# Designing a minibinder against the ATPase Soj

The target is the bacterial chromosome-partitioning ATPase Soj.

Target sequence: MAKIVSLLQQKGGVGKTTISVHLATQIKETVPDLKIAVADADPQQSATVWITKGNGKAGVHVFPVAQDGEGKNLKSELSEVEADLVIMDLPPAIASVSMRAALYSDLMLVPVGASALDIEAAKTAISVCKEAIELDATKQFLLVPNRVQLNSAAGRELRSVLAKFGPVSEATLCLRVAYADSVMHGIGINKFAPSSPAYQEIGMLAEEVVRMLKLKGGRS

Starting binder sequence: SERERRRRRIFRRLRRVIRRNRRGGPGALRRVLEVVSRLILAFLLHDNPELDVGSEEYKEEAKELYNEMLEVVSEYAEELEEDRRGGRRGRR

The two are predicted to dock like this:
């Protein structure tokens, strides 16, 4: 059975699919034998375009998911995916899709920016996570500081503010040009800028996810 | 049954949400009612992942649960909308 990670409440200047694909490629680097798929529910198919540009170099697969209806076919679509790990990047605007994603996930990631509006917007996604966990306590979620600018007080304080609402990832994803630039070249940050702070940040998140889900490559 | 245990858990969650929103001022009741809708959604989709949320089947399955949760919420409706910091200082 595949482990399932969802990205809920995703905002940013680098696009909503950026974290999902960068996370997938970093996990693949960490556990090379793992078969990883990204479920692309973006109407623009941004993850599909990115992975296609890379001509398979990322080593991860992409599967489009239906964007019509209220996600009633999502579970059956996921059951047909041949992967060890599925990362779902779903739009936050449809309540039933968000709840289904939460109910099918082993781990939910909630990226949150530093502004008061970003924090307020995250409260619904946090509630969705907690409601799904109420039905199945084996599920977990993490708040992920995202698009952080460390030269601002809000950015420096975001982690402590988020800790009041739930568990916070060890990683902080700062606002970095490298995330967007790697997308344009169709490769993961691990190949595009392997010595960069962006590589270190997303690598911390990937290692955390690997530990929480006990992900193993295909050896016995 | 496992369904009955999950049902009790969502009611405990609802009561916890009500307690945290007591004297929450204008909007507190709406925030609690939004949780009611999501708890029903989560409960029914957990049992039947392919249930169509817009269908008559969903409405029929949700009806009893919605009414029971609404009874719980109504016991606290006035308290939820009260201001935690009522006082004459700072009032206009």
């Amino acid at each position: 059975m595949a482990k399932i990670v969802s990205l809920l409440q995703q905002k940013g200047g680098v696009g909503k699919t950026t974290i999902s694909v960068h996370l997938a490629t970093q996990i693949k680097e960490t556990v090379p034998d793992l078969k990883i798929a990204v479920a692309d529910a973006d109407p623009q198919q941004s993850a599909t375009v990115w992975i296609t540009k890379g001509n398979g170099k990322a080593g991860v697969h992409v599967f489009p998911v239906a964007q019509d209806g209220e996600g009633k076919n999502l579970k059956s679509e996921l059951s047909e995916v041949e992967a060890d790990l599925v990362i779902m990047d779903l739009p936050p605007a449809i309540a039933s899709v968000s709840m289904r994603a939460a109910l099918y996930s082993d781990l939910m990631l909630v990226p949150v920016g530093a502004s008061a509006l970003d924090i307020e917007a995250a409260k619904t996604a946090i509630s969705v996570c907690k409601e799904a966990i109420e039905l199945d306590a084996t599920k977990q979620f993490l708040l992920v500081p995202n698009r952080v600018q460390l030269n601002s007080a809000a950015g420096r304080e975001l982690r402590s503010v988020l800790a009041k609402f739930g568990p916070v990832s060890e990683a902080t994803l700062c606002l970095r040009v490298a995330y967007a630039d790697s997308v344009m070249h169709g490769i993961g940050i691990n190949k595009f800028a392997p010595s960069s702070p962006a590589y270190q940040e997303i690598g911390m998140l990937a290692e955390e996810v690997v530990r929480m889900l006990k992900l193993k490559g295909g050896r016995s | 049954s496992e369904r009955e245990r999950r049902r009790r858990r969502i009611f405990r969650r609802l009561r916890r949400v009500i307690r945290r929103n007591r004297r929450g001022g204008p909007g507190a009741l709406r925030r609690v009612l939004e949780v009611v809708s999501r708890l029903i959604l989560a409960f029914l989709l957990h049992d039947n992942p392919e249930l169509d949320v817009g269908s008559e089947e969903y409405k029929e399955e949700a009806k009893e649960l919605y009414n029971e949760m609404l009874e719980v919420v109504s016991e606290y409706a006035e308290e939820l909308e009260e201001d935690r910091r009522g006082g004459r200082r700072g009032r206009r």

Every structure here, and every gain, loss or tie, is computed rather than measured.

## Step 1: Pro49 to Trp, Val53 to Trp

What happens when the binder's loop residues Pro49 and Val53 both become Trp? The variant ranks far worse than the starting design, which remains the incumbent. Pro49 rests against the target's Lys75 and Tyr104, with backbone hydrogen bonds to Arg100 and Tyr104, while Val53 only grazes the surface. The variant cannot be placed reliably on the target, perhaps because the bulky rings crowd the loop or because it loses proline's rigidity.

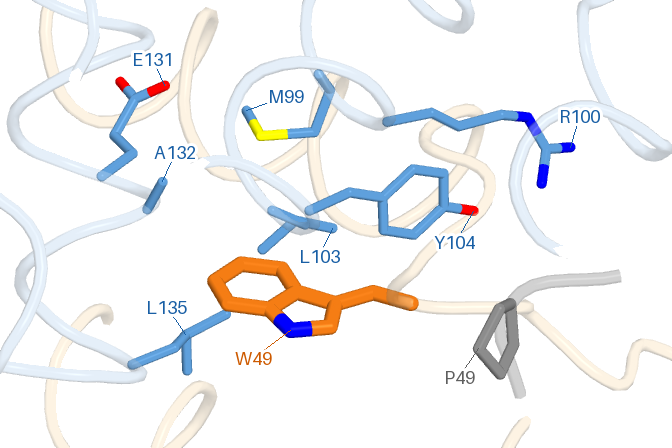
Pro49 to Trp, overlaid on the earlier design's pose, with the old side chain gray, the new one orange and target residues, including Arg100, Leu103 and Tyr104, blue. Here and below, any dashes link polar atoms that lie close in one sampled model; the discussion ignores those that don't recur across predictions.

## Step 2: Leu39 to Glu, Pro49 to Val

How does the binder fare with Leu39 changed to Glu and Pro49 to Val? It scores far below the incumbent, and its binding position is uncertain. Leu39, in the second helix, lies against the target's Glu131, so Glu here could bring like charges together. The loop also loses its proline, and either mutation could be responsible.

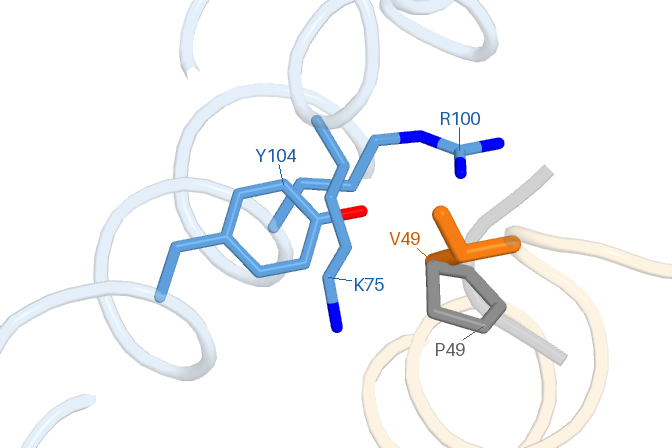
Pro49 to Val, overlaid on the earlier design's pose beside the target's Lys75, Arg100 and Tyr104.

## Step 3: Phe43 to Asn, Glu50 to Gln

What follows from changing Phe43 to Asn in the second helix and Glu50 to Gln in the loop? Predicted binding is reduced. Both positions only brush the target, before and after, but the binder's Arg9 stops packing against the target's Glu134, and its His46 leaves Leu103. Phe43 may help support the fold, and Glu50's charge may suit the target's nearby Lys72 and Arg100.

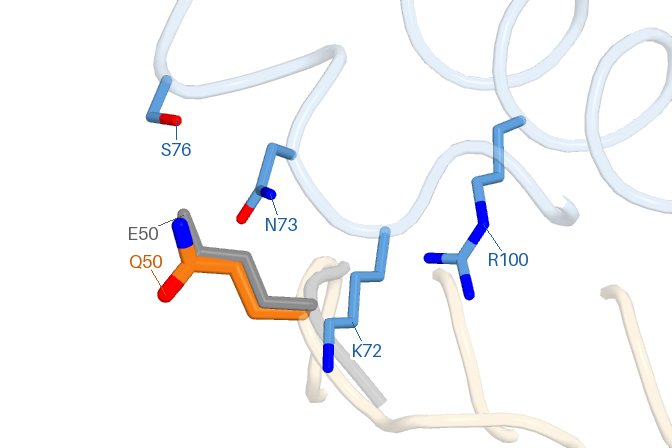
Glu50 to Gln, with the target's Lys72, Asn73, Ser76 and Arg100.

## Step 4: Leu41 to Met, Leu44 to Val

What do Leu41 to Met and Leu44 to Val do to the second helix? The pair is predicted to be beneficial, and the variant becomes the incumbent. Like the leucine before it, Met41 contacts the target's Ser96 and Met99, and its flexible chain may fit them better. Position 44 stays off the interface. The binder's Ala42 and Phe43 gain contact with the target's Leu135 while Arg9 and Ile10 lose it, suggesting a small shift in seating.

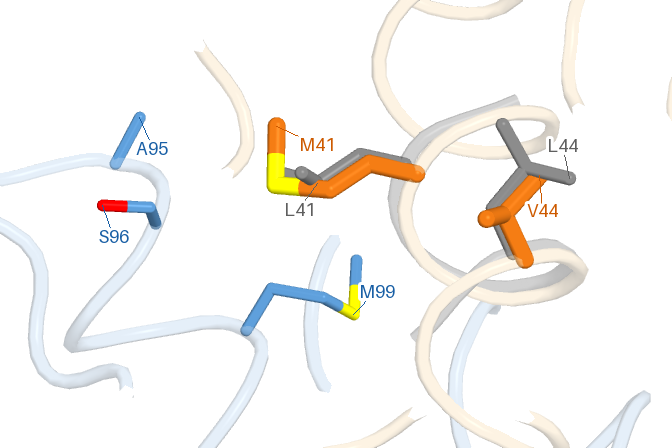
Leu41 to Met and Leu44 to Val, with the target's Ala95, Ser96 and Met99.

## Step 5: Arg6 to Leu, Asn21 to Glu

In the first helix, what is the effect of Arg6 to Leu with Asn21 to Glu? The variant ranks better, and both mutations are carried forward. Position 6 sits against the target's Leu135 before and after, and leucine is plausibly a better partner than arginine for that nonpolar side chain. Position 21 has no lasting target contact, but Glu could stabilize this arginine-rich helix, so the credit cannot be assigned.

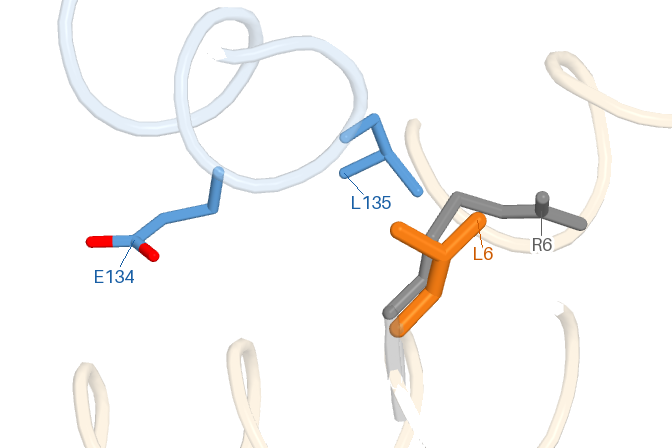
Arg6 to Leu, beside the target's Glu134 and Leu135.

## Step 6: Arg30 to Gln, Glu61 to Leu

What about Arg30 to Gln in the second helix and Glu61 to Leu in the third? Predicted binding is essentially unchanged, so the incumbent stays. Neither position engages the target in either form. A hydrogen bond appears between the binder's Glu50 and the target's Ser76, without an evident benefit.

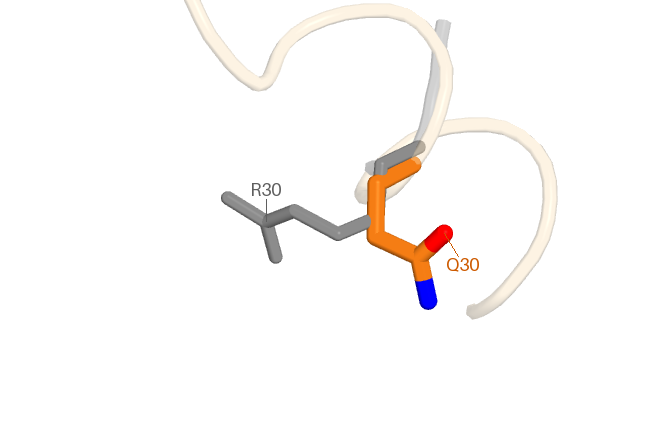
Arg30 to Gln, with no target residue near enough to draw.

## Step 7: Arg38 to Leu, Leu39 to Tyr

How does the design respond to Arg38 to Leu and Leu39 to Tyr? The pair is predicted to be strongly deleterious. In the incumbent, Arg38 lies along the target's Met99 and Glu131, forms a salt bridge with Glu131 and hydrogen-bonds to Ser127. Leucine can supply neither polar interaction, and Tyr39 adds bulk where Leu39 meets Glu131. No dependable model of the complex emerges.

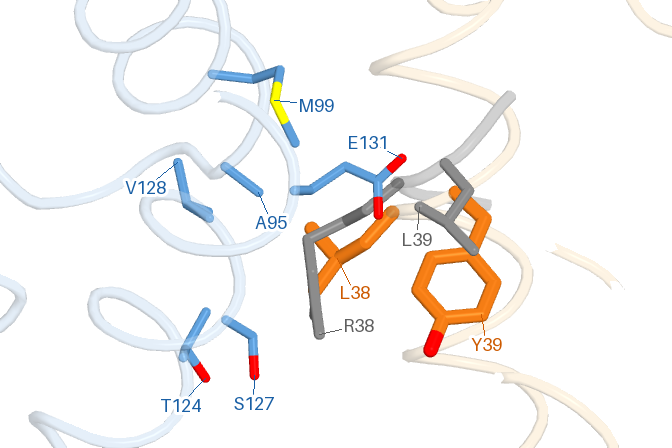
Arg38 to Leu and Leu39 to Tyr, with target residues including Met99, Ser127 and Glu131.

## Step 8: Ser37 to Glu, Gly54 to Ser, Met69 to Leu

Where do Ser37 to Glu, Gly54 to Ser and Met69 to Leu leave the binder? It scores below the incumbent. Helical positions 37 and 69 stay clear of the target, while the loop's Ser54 hydrogen-bonds to the target's Glu70, which Gly54 did not. However, the binder's Arg9 loses its bond to the target's Glu134 backbone, and Pro49 its bond to Tyr104. These losses may outweigh the gains.

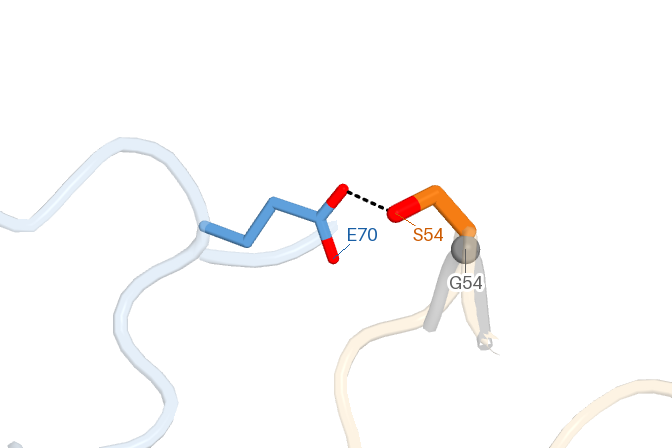
Gly54 to Ser, beside the target's Glu70.

## Step 9: Arg38 to Thr, Asp52 to Arg

What comes of pairing Arg38 to Thr with Asp52 to Arg? The variant is predicted to bind much more weakly. In the loop, Arg52 turns a like-charge encounter with the target's Glu70 into a salt bridge. But Thr38, though touching the target's Ser127, Val128 and Glu131, lacks arginine's hydrogen bond and salt bridge, and the binder's Pro49 loses Tyr104. The binder's Arg13 now pairs with Glu131, apparently without making up the difference. Together with step 7, this suggests that Arg38 matters.

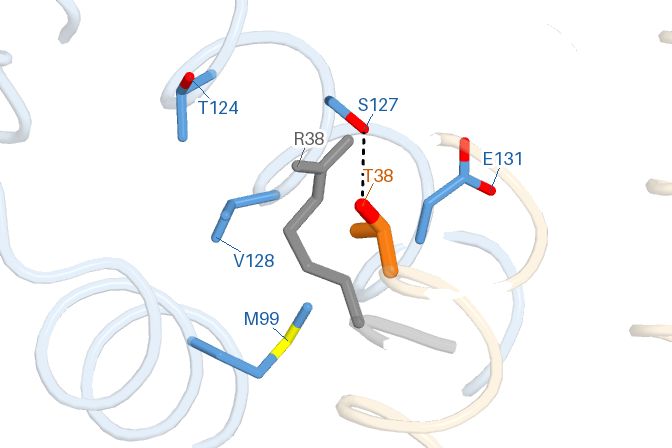
Arg38 to Thr, with target residues including Ser127, Val128 and Glu131.

## Step 10: Met41 to Ala, Leu51 to Tyr

What if Met41 becomes Ala and Leu51 becomes Tyr? The result ranks far worse, and no binding arrangement is predicted with confidence. Alanine is probably too short to replace Met41 against the target's Ser96 and Met99. Leu51, in the loop, bonds to the target's Arg100 through its backbone, which tyrosine could in principle also do.

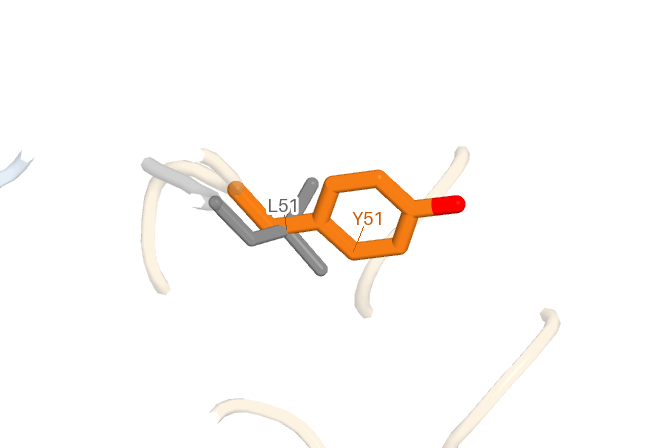
Leu51 to Tyr, with no target residue within drawing range.

## Step 11: Gly54 to Ser, Glu61 to Leu, Tyr76 to His

How does Gly54 to Ser perform alongside Glu61 to Leu and Tyr76 to His? Predicted binding is reduced. Ser54 again hydrogen-bonds to the target's Glu70, and the binder's Glu50 and Val53 pick up the target's Ser76 and Ser96, respectively. Positions 61 and 76, in the binder's third helix, remain off the interface. The contacts do not explain the decline.

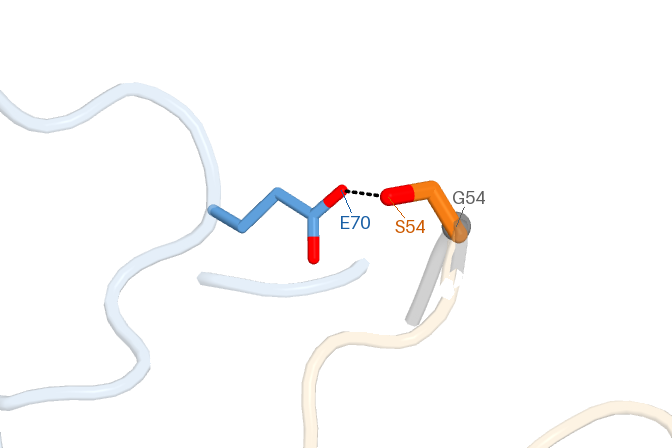
Gly54 to Ser, shown with the target's Glu70.

## Step 12: Glu50 to Ser, Leu51 to Tyr

What does the loop make of Glu50 to Ser with Leu51 to Tyr? The pair is predicted to be about neutral and is not kept. Ser50, like Glu50, scarcely reaches the target. Tyr51 preserves the backbone bond to the target's Arg100, though the binder's Pro49 loses its bond to Tyr104. Tyrosine being tolerated here points to Met41 to Ala as the likelier cause in step 10.

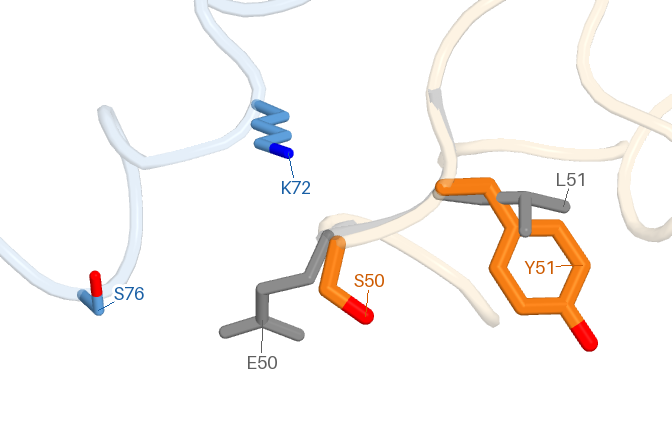
Leu51 to Tyr and Glu50 to Ser, with the target's Lys72 and Ser76.

## Step 13: Arg15 to Tyr, Arg30 to Gln, Asn67 to Arg

With one mutation in each helix, what do Arg15 to Tyr, Arg30 to Gln and Asn67 to Arg produce? The variant ranks worse than the incumbent. None of these residues, old or new, holds a contact with the target, so the interface offers no explanation.

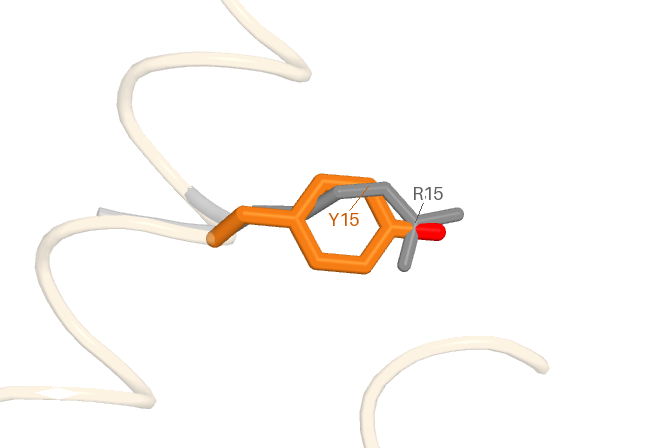
Arg15 to Tyr, with no target residue close enough to show.

## Step 14: Arg13 to Ser, Pro49 to Leu, Glu50 to Trp

What is the result of Arg13 to Ser, Pro49 to Leu and Glu50 to Trp? The design scores far below the incumbent. Trp50 spreads across the target from Gly71 to Tyr104, and Leu49 lies against Arg100, Leu103 and Tyr104. Yet position 49 loses its backbone bond to Tyr104, and in the first helix Ser13 keeps the target's Glu134 but not Lys130. The binder's Arg38 also lets go of Ser127. The added bulk may be displacing better interactions.

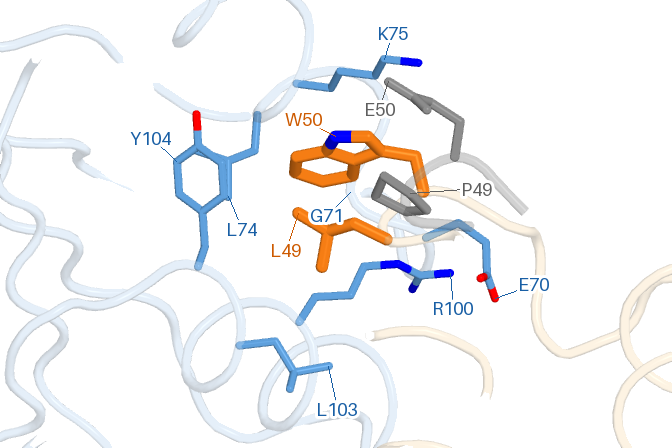
Pro49 to Leu and Glu50 to Trp, with target residues including Lys75, Arg100, Leu103 and Tyr104.

## Step 15: Arg15 to Tyr, Gly54 to Ser, Tyr66 to Arg

How do Arg15 to Tyr, Gly54 to Ser and Tyr66 to Arg work together? Predicted binding is improved, and all three are kept. None of these positions contacts the target consistently, before or after, although the binder's Glu50 gains a hydrogen bond to the target's Ser76 and Val53 settles against Ser96. Those contacts also appeared in step 11, so they cannot alone explain the gain. Only Arg66, in the third helix, is new to this step, but it is never tested by itself.

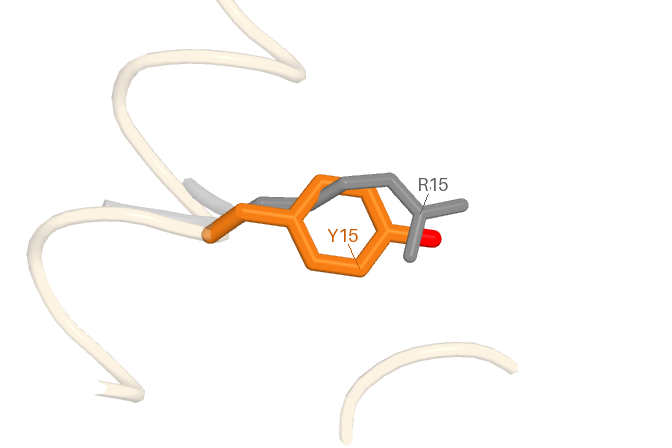
Arg15 to Tyr, drawn without target residues because none is nearby.

## What Soj asks of a binder

The best design overall combines the mutations of steps 4, 5 and 15, and ranks far better than the start.

Final binder sequence: SERERLRRRIFRRLYRVIRRERRGGPGALRRVLEVVSRLIMAFVLHDNPELDVSSEEYKEEAKELRNEMLEVVSEYAEELEEDRRGGRRGRR

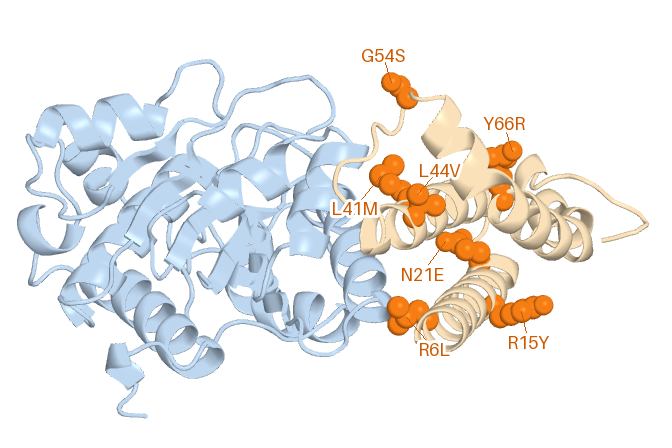
The final complex, with the target pale blue, the binder pale orange and side chains that differ from the start as orange spheres.

Because mutations always come in groups, the preferences at single positions are inferences. In the first helix, the predictions favor nonpolar Leu6 against the target's Leu135, with Arg9 and Arg13 forming salt bridges to Glu134.

In the second helix, they favor Arg38 reaching the target's Ser127 and Glu131, Leu39 beside it, and a long nonpolar side chain such as Met41 against Ser96 and Met99. The binder's Ala42, Leu45 and His46 complete this face against the target's Met99, Arg100 and Leu135.

In the loop, they favor Pro49 against the target's Lys75 and Tyr104, with backbone bonds from positions 49 and 51 to Arg100. Positions 50 and 51 appear to allow some variation in side chain.

The predictions argue against replacing Pro49, Arg38 or Leu39, or shrinking Met41 to alanine, since every such variant ranks far worse. Extra bulk in the loop or a new bond to the target's Glu70 is no assurance of a better design.